Fitting an antibody Fv to a helical glutamate on a peptidase M48 protein

A glutamate at the end of a helix, flanked by a valine and a tyrosine, lay at the centre of the site studied here. It belonged to a peptidase M48 domain-containing protein from the Terrabacteria group, and the binder was an antibody Fv. All structures and binding outcomes came from a model that predicts complexes and assesses their interfaces; none was measured.

Target sequence: MKNFLYLIVQCTWGILQSLLGLINFLLHIRDRHYFYHGAVITEWNDKSSVSLGMFVFVTKEPYFYDKLKVEYTKDELLKRLLVHEYGHTLQSLILGPLYLIVIGIPSTLWGFLPNLHKKRKDEQISYFSFFTEGWANRLGEKVTGEKSMGNLVID

Starting design: VH: QVQLVQSGAEVKKPGASVKVSCKASGYTFNQDHMNWVRQAPRQGLEWMGMISLQEGVTRYAQKFKDRVTMTRDTSTSTVYMELSSLRSEDTAVYYCARSDRASEDNPGFDYWGQGTLVTVSS VL: DIVMTQTPLSLSVTPGQPASISCRSSESLVDSKGNTDLYWYLHKPGQPPQLLIYLASNRYSGVPDRFSGSGSGTDFTLKISRVEAEDVGVYYCMQILGVRQTFGGGTKVEIK

Binder residues carry the prefix H: or L: for the heavy or light chain, and target residues carry none. Numbering runs sequentially along each chain. In the starting model the central glutamate, Glu71, accepted hydrogen bonds from H:His33 and H:Ser52 and formed a salt bridge with H:Arg101. To one side H:Glu55 paired with Arg80 and Lys147, while the first light-chain loop, CDR-L1, met Asp66. A script chose the swaps, and each candidate was built on the running best and compared with it.

The first candidate, H:V57I, ranked lower than the starting design and was set aside. H:Val57, in CDR-H2, had rested against Glu71 and Tyr72. Isoleucine adds only a methylene group, yet the model could not place the variant reliably, so no new contacts were available to explain the loss.

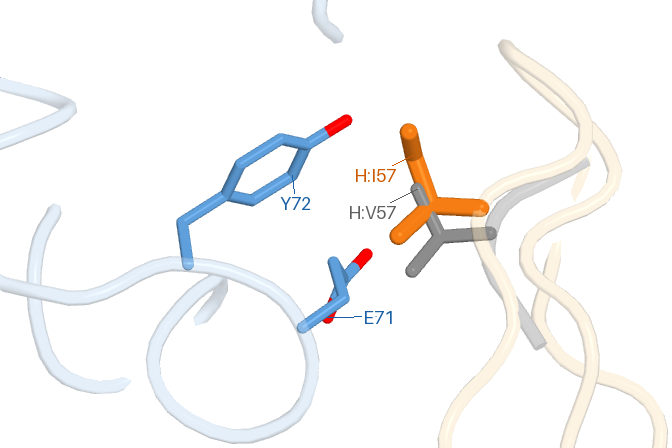
H:V57I beside Glu71 and Tyr72, with the old side chain in gray, the new one in orange and target residues in blue. Dashes in these pictures mark polar contacts in a single prediction; the text follows the consensus of the predictions, so the two can differ.

The pair H:Q31Y/L:V99I was predicted to bind better and became the running best. In CDR-H1, H:Tyr31 lay against Gln124, as the glutamine had. In CDR-L3, L:Val99 had made no lasting contact, whereas the isoleucine just reached Val70. Both swaps offered more nonpolar surface to bury, which may have helped, but their contributions could not be separated.

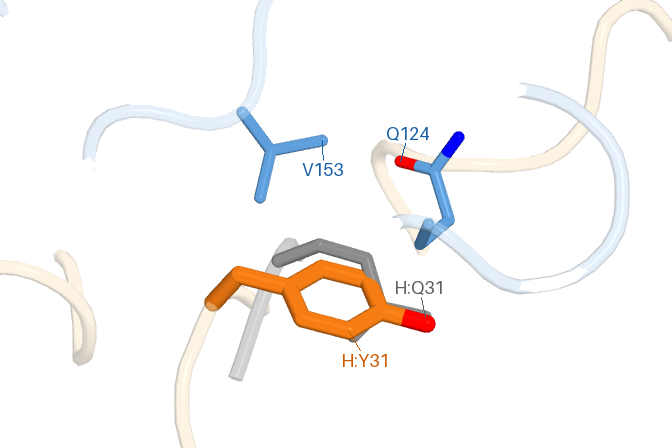
H:Q31Y with Gln124 and Val153.

With H:Y31S/H:E55S, predicted binding was far weaker, and neither swap was kept. H:Glu55, in CDR-H2, had hydrogen-bonded to Tyr72, bridged to Arg80 and Lys147, and leaned on Leu152, while H:Tyr31 had covered Gln124. No dependable complex emerged for the variant. Serine is short and uncharged, so it probably replaced neither the ring's surface nor the carboxylate's attraction to the basic patch.

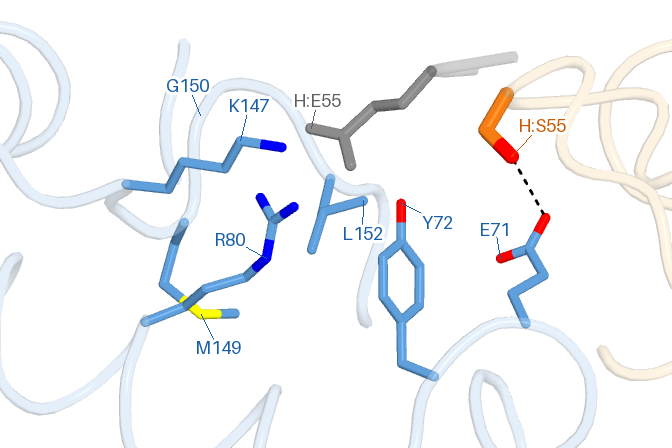
H:E55S among Tyr72, Arg80, Lys147 and Leu152.

The single swap L:D37N ranked far higher and was carried forward. The CDR-L1 aspartate had held no steady contact with the target, but the asparagine hydrogen-bonded to Lys69. Elsewhere H:Gln54 gained a hydrogen bond to Glu71, while H:Val57 and H:Arg59 lost their packing against it. Like charges also drew closer, H:Arg101 to Lys67 and L:Asp31 to Asp66. Charge alone would have argued for an aspartate near a lysine; the neutral amide may have been easier to bury, since it sheds water at lower cost.

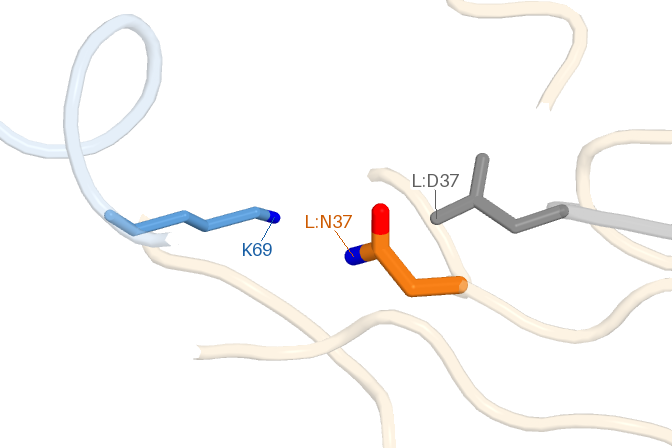
L:D37N next to Lys69.

By the model, H:M50D/H:V57G was far less likely to bind, and the running best stood. These CDR-H2 residues had supplied nonpolar contacts, H:Met50 with Val70 and H:Val57 with Tyr72. The variant's placement was uncertain. Aspartate would have brought a negative charge near Val70 and Glu71, and glycine would have removed a side chain and loosened the loop; either could have accounted for the result.

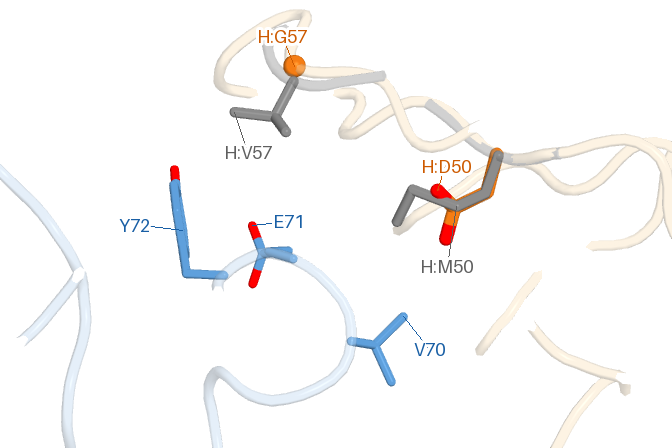
H:M50D/H:V57G laid onto the earlier design's pose, with Val70, Glu71 and Tyr72.

Predicted binding was stronger with H:H33T/H:S52I, which became the running best. Both old side chains had hydrogen-bonded to Glu71, and the histidine had also touched Val70. Now H:Thr33 sat against Glu71, and H:Ile52 against Glu71 and Tyr72, without those bonds. H:Gln54 exchanged its bonds to Glu71 and the Val153 backbone for one to the Asn151 backbone. H:Arg101 settled onto Val70 and L:Asp31 onto Lys69, while H:Val57 eased away from Tyr72. Close nonpolar fit apparently outweighed the lost hydrogen bonds, perhaps because H:Arg101 still balanced the glutamate's charge.

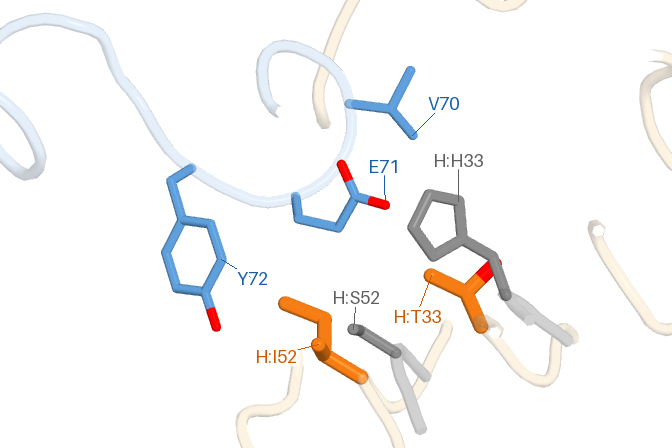
H:H33T/H:S52I around Val70, Glu71 and Tyr72.

The candidate H:Y31K/L:G98T was predicted to bind worse and was dropped. By this stage H:Tyr31 hydrogen-bonded to the Gln124 backbone and lay across Gln124 and Val153. Lysine preserved the bond but lost the packing. In CDR-L3, L:Gly98 had grazed Lys69 and Val70, and the threonine grazed only Val70. Loss of the ring seemed the likelier cause, though it was not tested alone.

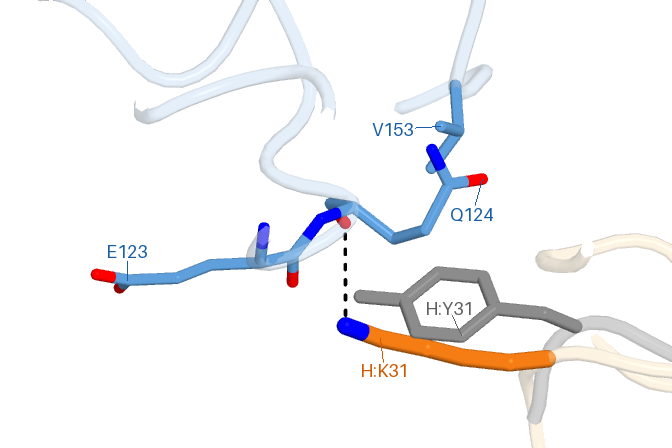
H:Y31K with Glu123, Gln124 and Val153.

L:K33N/L:G98T ranked about level with the running best and was not adopted. In CDR-L1, L:Lys33 had rested on Asp66 and bonded to it through the binder's backbone. Asparagine retained both contacts and added a side-chain hydrogen bond, while L:Thr98, like the glycine, only skimmed Lys69 and Val70. The added bond may simply have offset the loss of a positive charge near Asp66.

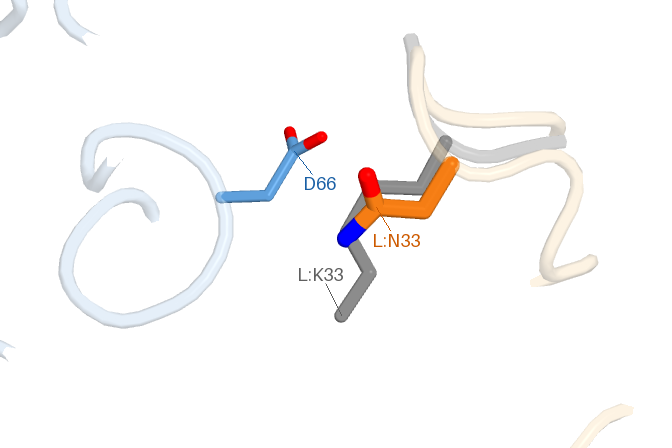
L:K33N beside Asp66.

The swaps H:R101Y/L:S32V weakened predicted binding and were discarded. From CDR-H3, H:Arg101 had formed hydrogen bonds with Lys67 as well as its salt bridge to Glu71. Tyrosine kept only the packing against Val70 and Glu71. In CDR-L1, valine replaced the hydrogen bond from L:Ser32 to Asp66 with simple contact. H:Thr33 switched from packing to hydrogen bonding with Glu71, H:Met50 left Val70, and H:Ala102 left Gln124. Each swap deprived a target carboxylate of a polar partner, a plausible source of the decline.

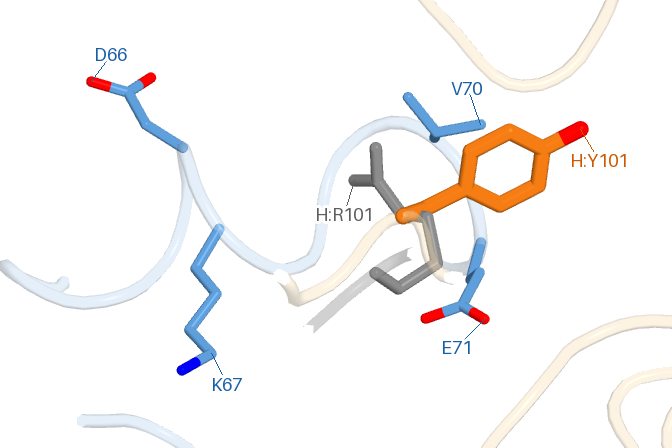
H:R101Y with Asp66, Lys67, Val70 and Glu71.

H:Y31K/H:R101P ranked far lower, leaving the running best in place. The model found no trustworthy arrangement for this candidate. Proline has neither the charge that had paired with Glu71 nor a backbone NH to donate, and it restricts loop shape. These losses probably compounded the removal of the H:Tyr31 ring from Gln124 and Val153.

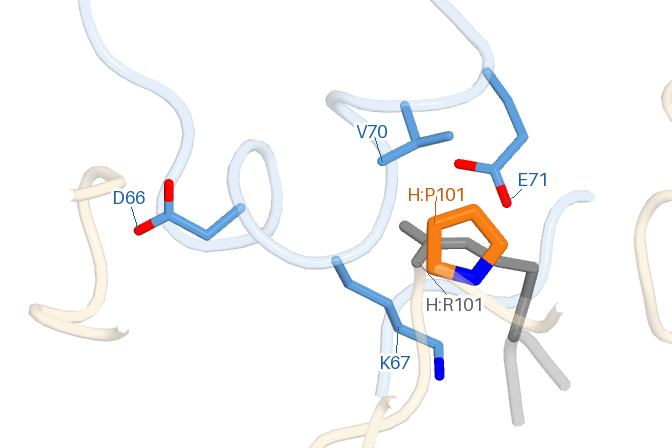
H:R101P laid onto the earlier design's pose, with Asp66, Lys67, Val70 and Glu71.

When H:V57I was tried on the current design, predicted binding was essentially unchanged, and valine was retained. The valine now only brushed Tyr72, and isoleucine made similarly faint contact with Tyr72, Arg80 and Lys147, while H:Glu104 lost its packing against Lys121. The same swap had ranked lower in the starting design, so its effect depended on context, possibly because the position had since become more peripheral.

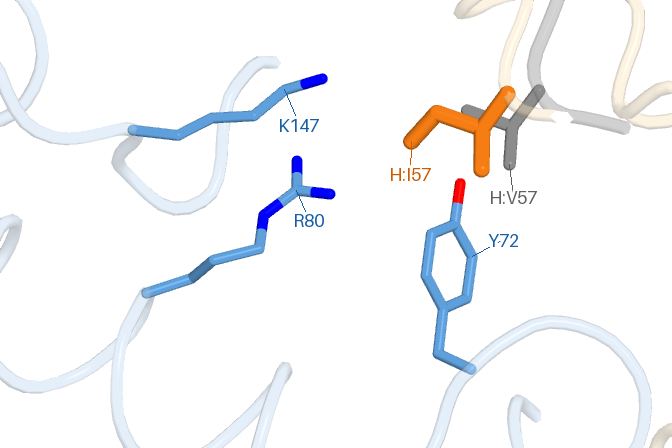
H:V57I near Tyr72, Arg80 and Lys147.

The combination L:K33R/L:I99Y was predicted to bind far worse and was rejected. L:Ile99 had by now come to lie along Glu71, Tyr72 and Thr73. Tyrosine kept only Thr73 of these, although its backbone bonded to that of Val70. L:Arg33 traded the backbone hydrogen bond to Asp66 for a salt bridge, and H:Met50 gained contact with Glu71. The new interactions did not compensate, perhaps because a broad ring fitted poorly where the branched side chain had nestled.

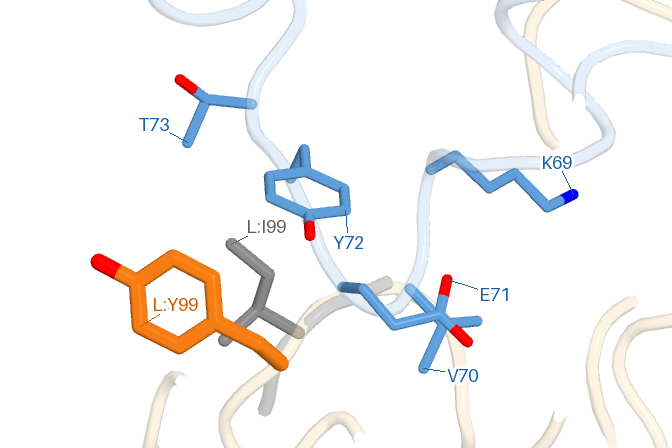
L:I99Y along the target segment from Lys69 to Thr73.

H:R101K/L:S32M was also far less likely to bind, by the model, and was not kept. Lysine preserved the Glu71 salt bridge and the bonds with Lys67, but no longer lay against Val70. Methionine gave up the serine's hydrogen bond to Asp66 for glancing contacts with Glu61, Tyr65 and Asp66. Conserving the charge was therefore insufficient in this pair, though the fall could have come from either swap.

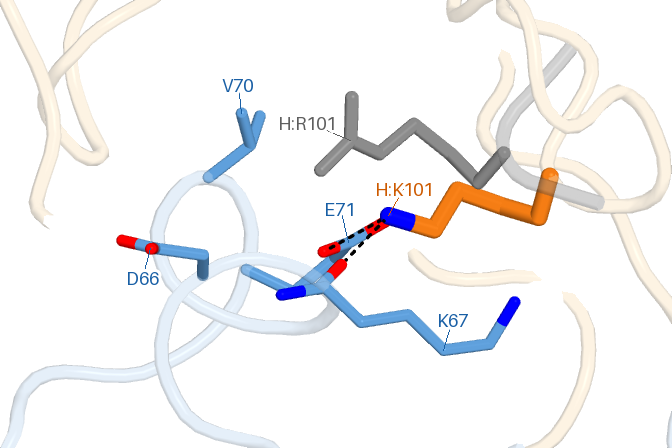
H:R101K with Asp66, Lys67, Val70 and Glu71.

L:L97N left the ranking about the same, and leucine stayed. This CDR-L3 residue had been at the fringe of Lys69 and Val70, and the asparagine formed a hydrogen bond to Lys69. However, L:Asp31 lost its salt bridge and packing with that lysine, suggesting that one partner had merely displaced another. At Asp66, a new backbone bond from L:Ser32 accompanied lost packing from L:Lys33.

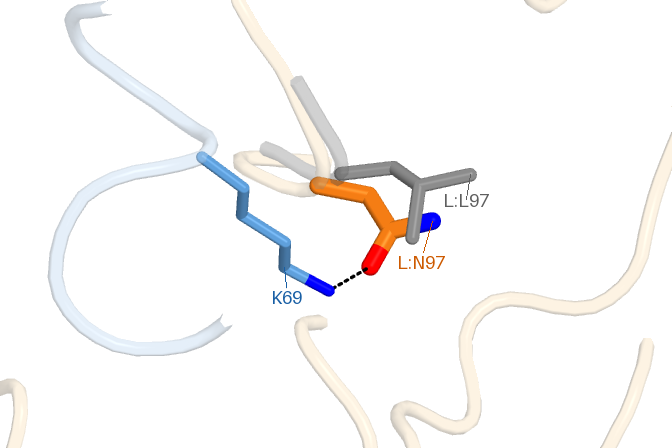
L:L97N next to Lys69.

With H:I52N alone, the design ranked lower, and the swap was abandoned. Isoleucine had pressed against Glu71 and Tyr72; asparagine hydrogen-bonded to both but packed only against Glu71. H:Met50 shifted from Val70 to Glu71, and H:Val57 regained Tyr72. H:Arg101 picked up Leu68 but lost Val70 and its bond to the Lys67 backbone. This isolated swap suggested that nonpolar bulk here served better than extra hydrogen bonds, perhaps partly by holding its neighbours in place.

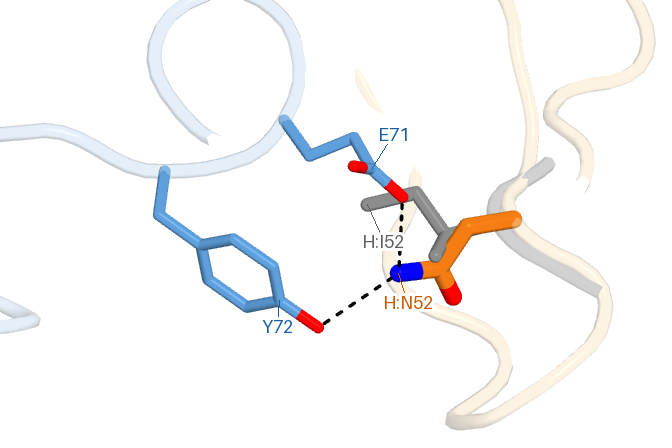
H:I52N with Glu71 and Tyr72.

Predicted binding was far weaker after L:I99S, which was not carried forward. Isoleucine had spanned Glu71, Tyr72 and Thr73, and with serine the model no longer settled on a reliable complex. Because nothing else was altered, the result pointed to this position, where a small polar side chain presumably left the target surface uncovered.

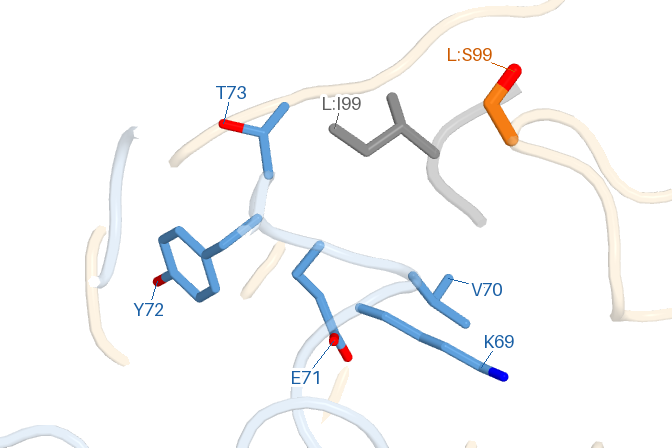
L:I99S along the target segment from Lys69 to Thr73.

The best design overall was thus H:Q31Y/H:H33T/H:S52I/L:D37N/L:V99I. It ranked far higher than the starting design, and its interface was predicted with confidence.

Final design: VH: QVQLVQSGAEVKKPGASVKVSCKASGYTFNYDTMNWVRQAPRQGLEWMGMIILQEGVTRYAQKFKDRVTMTRDTSTSTVYMELSSLRSEDTAVYYCARSDRASEDNPGFDYWGQGTLVTVSS VL: DIVMTQTPLSLSVTPGQPASISCRSSESLVDSKGNTNLYWYLHKPGQPPQLLIYLASNRYSGVPDRFSGSGSGTDFTLKISRVEAEDVGVYYCMQILGIRQTFGGGTKVEIK

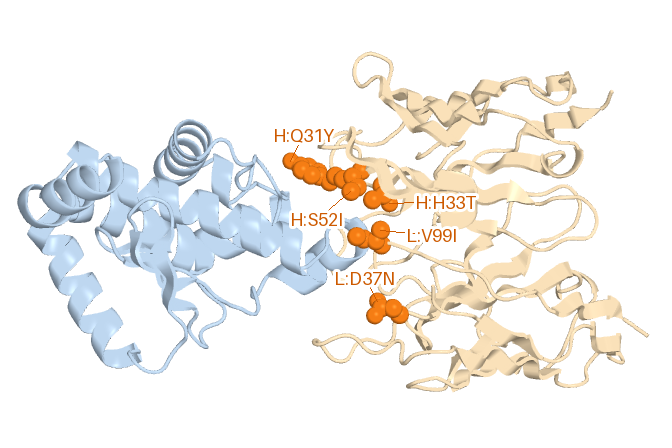
The whole final complex, with the target in pale blue, the binder in pale orange and the side chains that differ from the start as orange spheres.

Taken together, the predictions favored a binder that covered the stretch from Val70 to Thr73 with nonpolar side chains while giving Glu71 a positive partner. The clearest cases were H:Ile52 and L:Ile99, each supported by a single swap. Paired swaps pointed less directly to H:Arg101 for both charge and packing, H:Met50 against Val70, a compact H:Thr33 beside Glu71, and an aromatic H:Tyr31 over Gln124 and Val153. Around this core the model preferred polar partners, with acidic H:Glu55 facing Arg80 and the small hydroxyl of L:Ser32 facing Asp66. Neutral L:Asn37 was strongly favored over aspartate, although its bond to Lys69 was not among the final contacts.

The predictions argued against polar replacements for the core isoleucines and, with less certainty, against a bulky ring in place of L:Ile99, an acid in place of H:Met50, glycine in place of H:Val57, or the loss of H:Arg101 or H:Glu55. Added hydrogen bonds and salt bridges brought no predicted gain when they merely replaced an existing partner or came at the cost of core packing.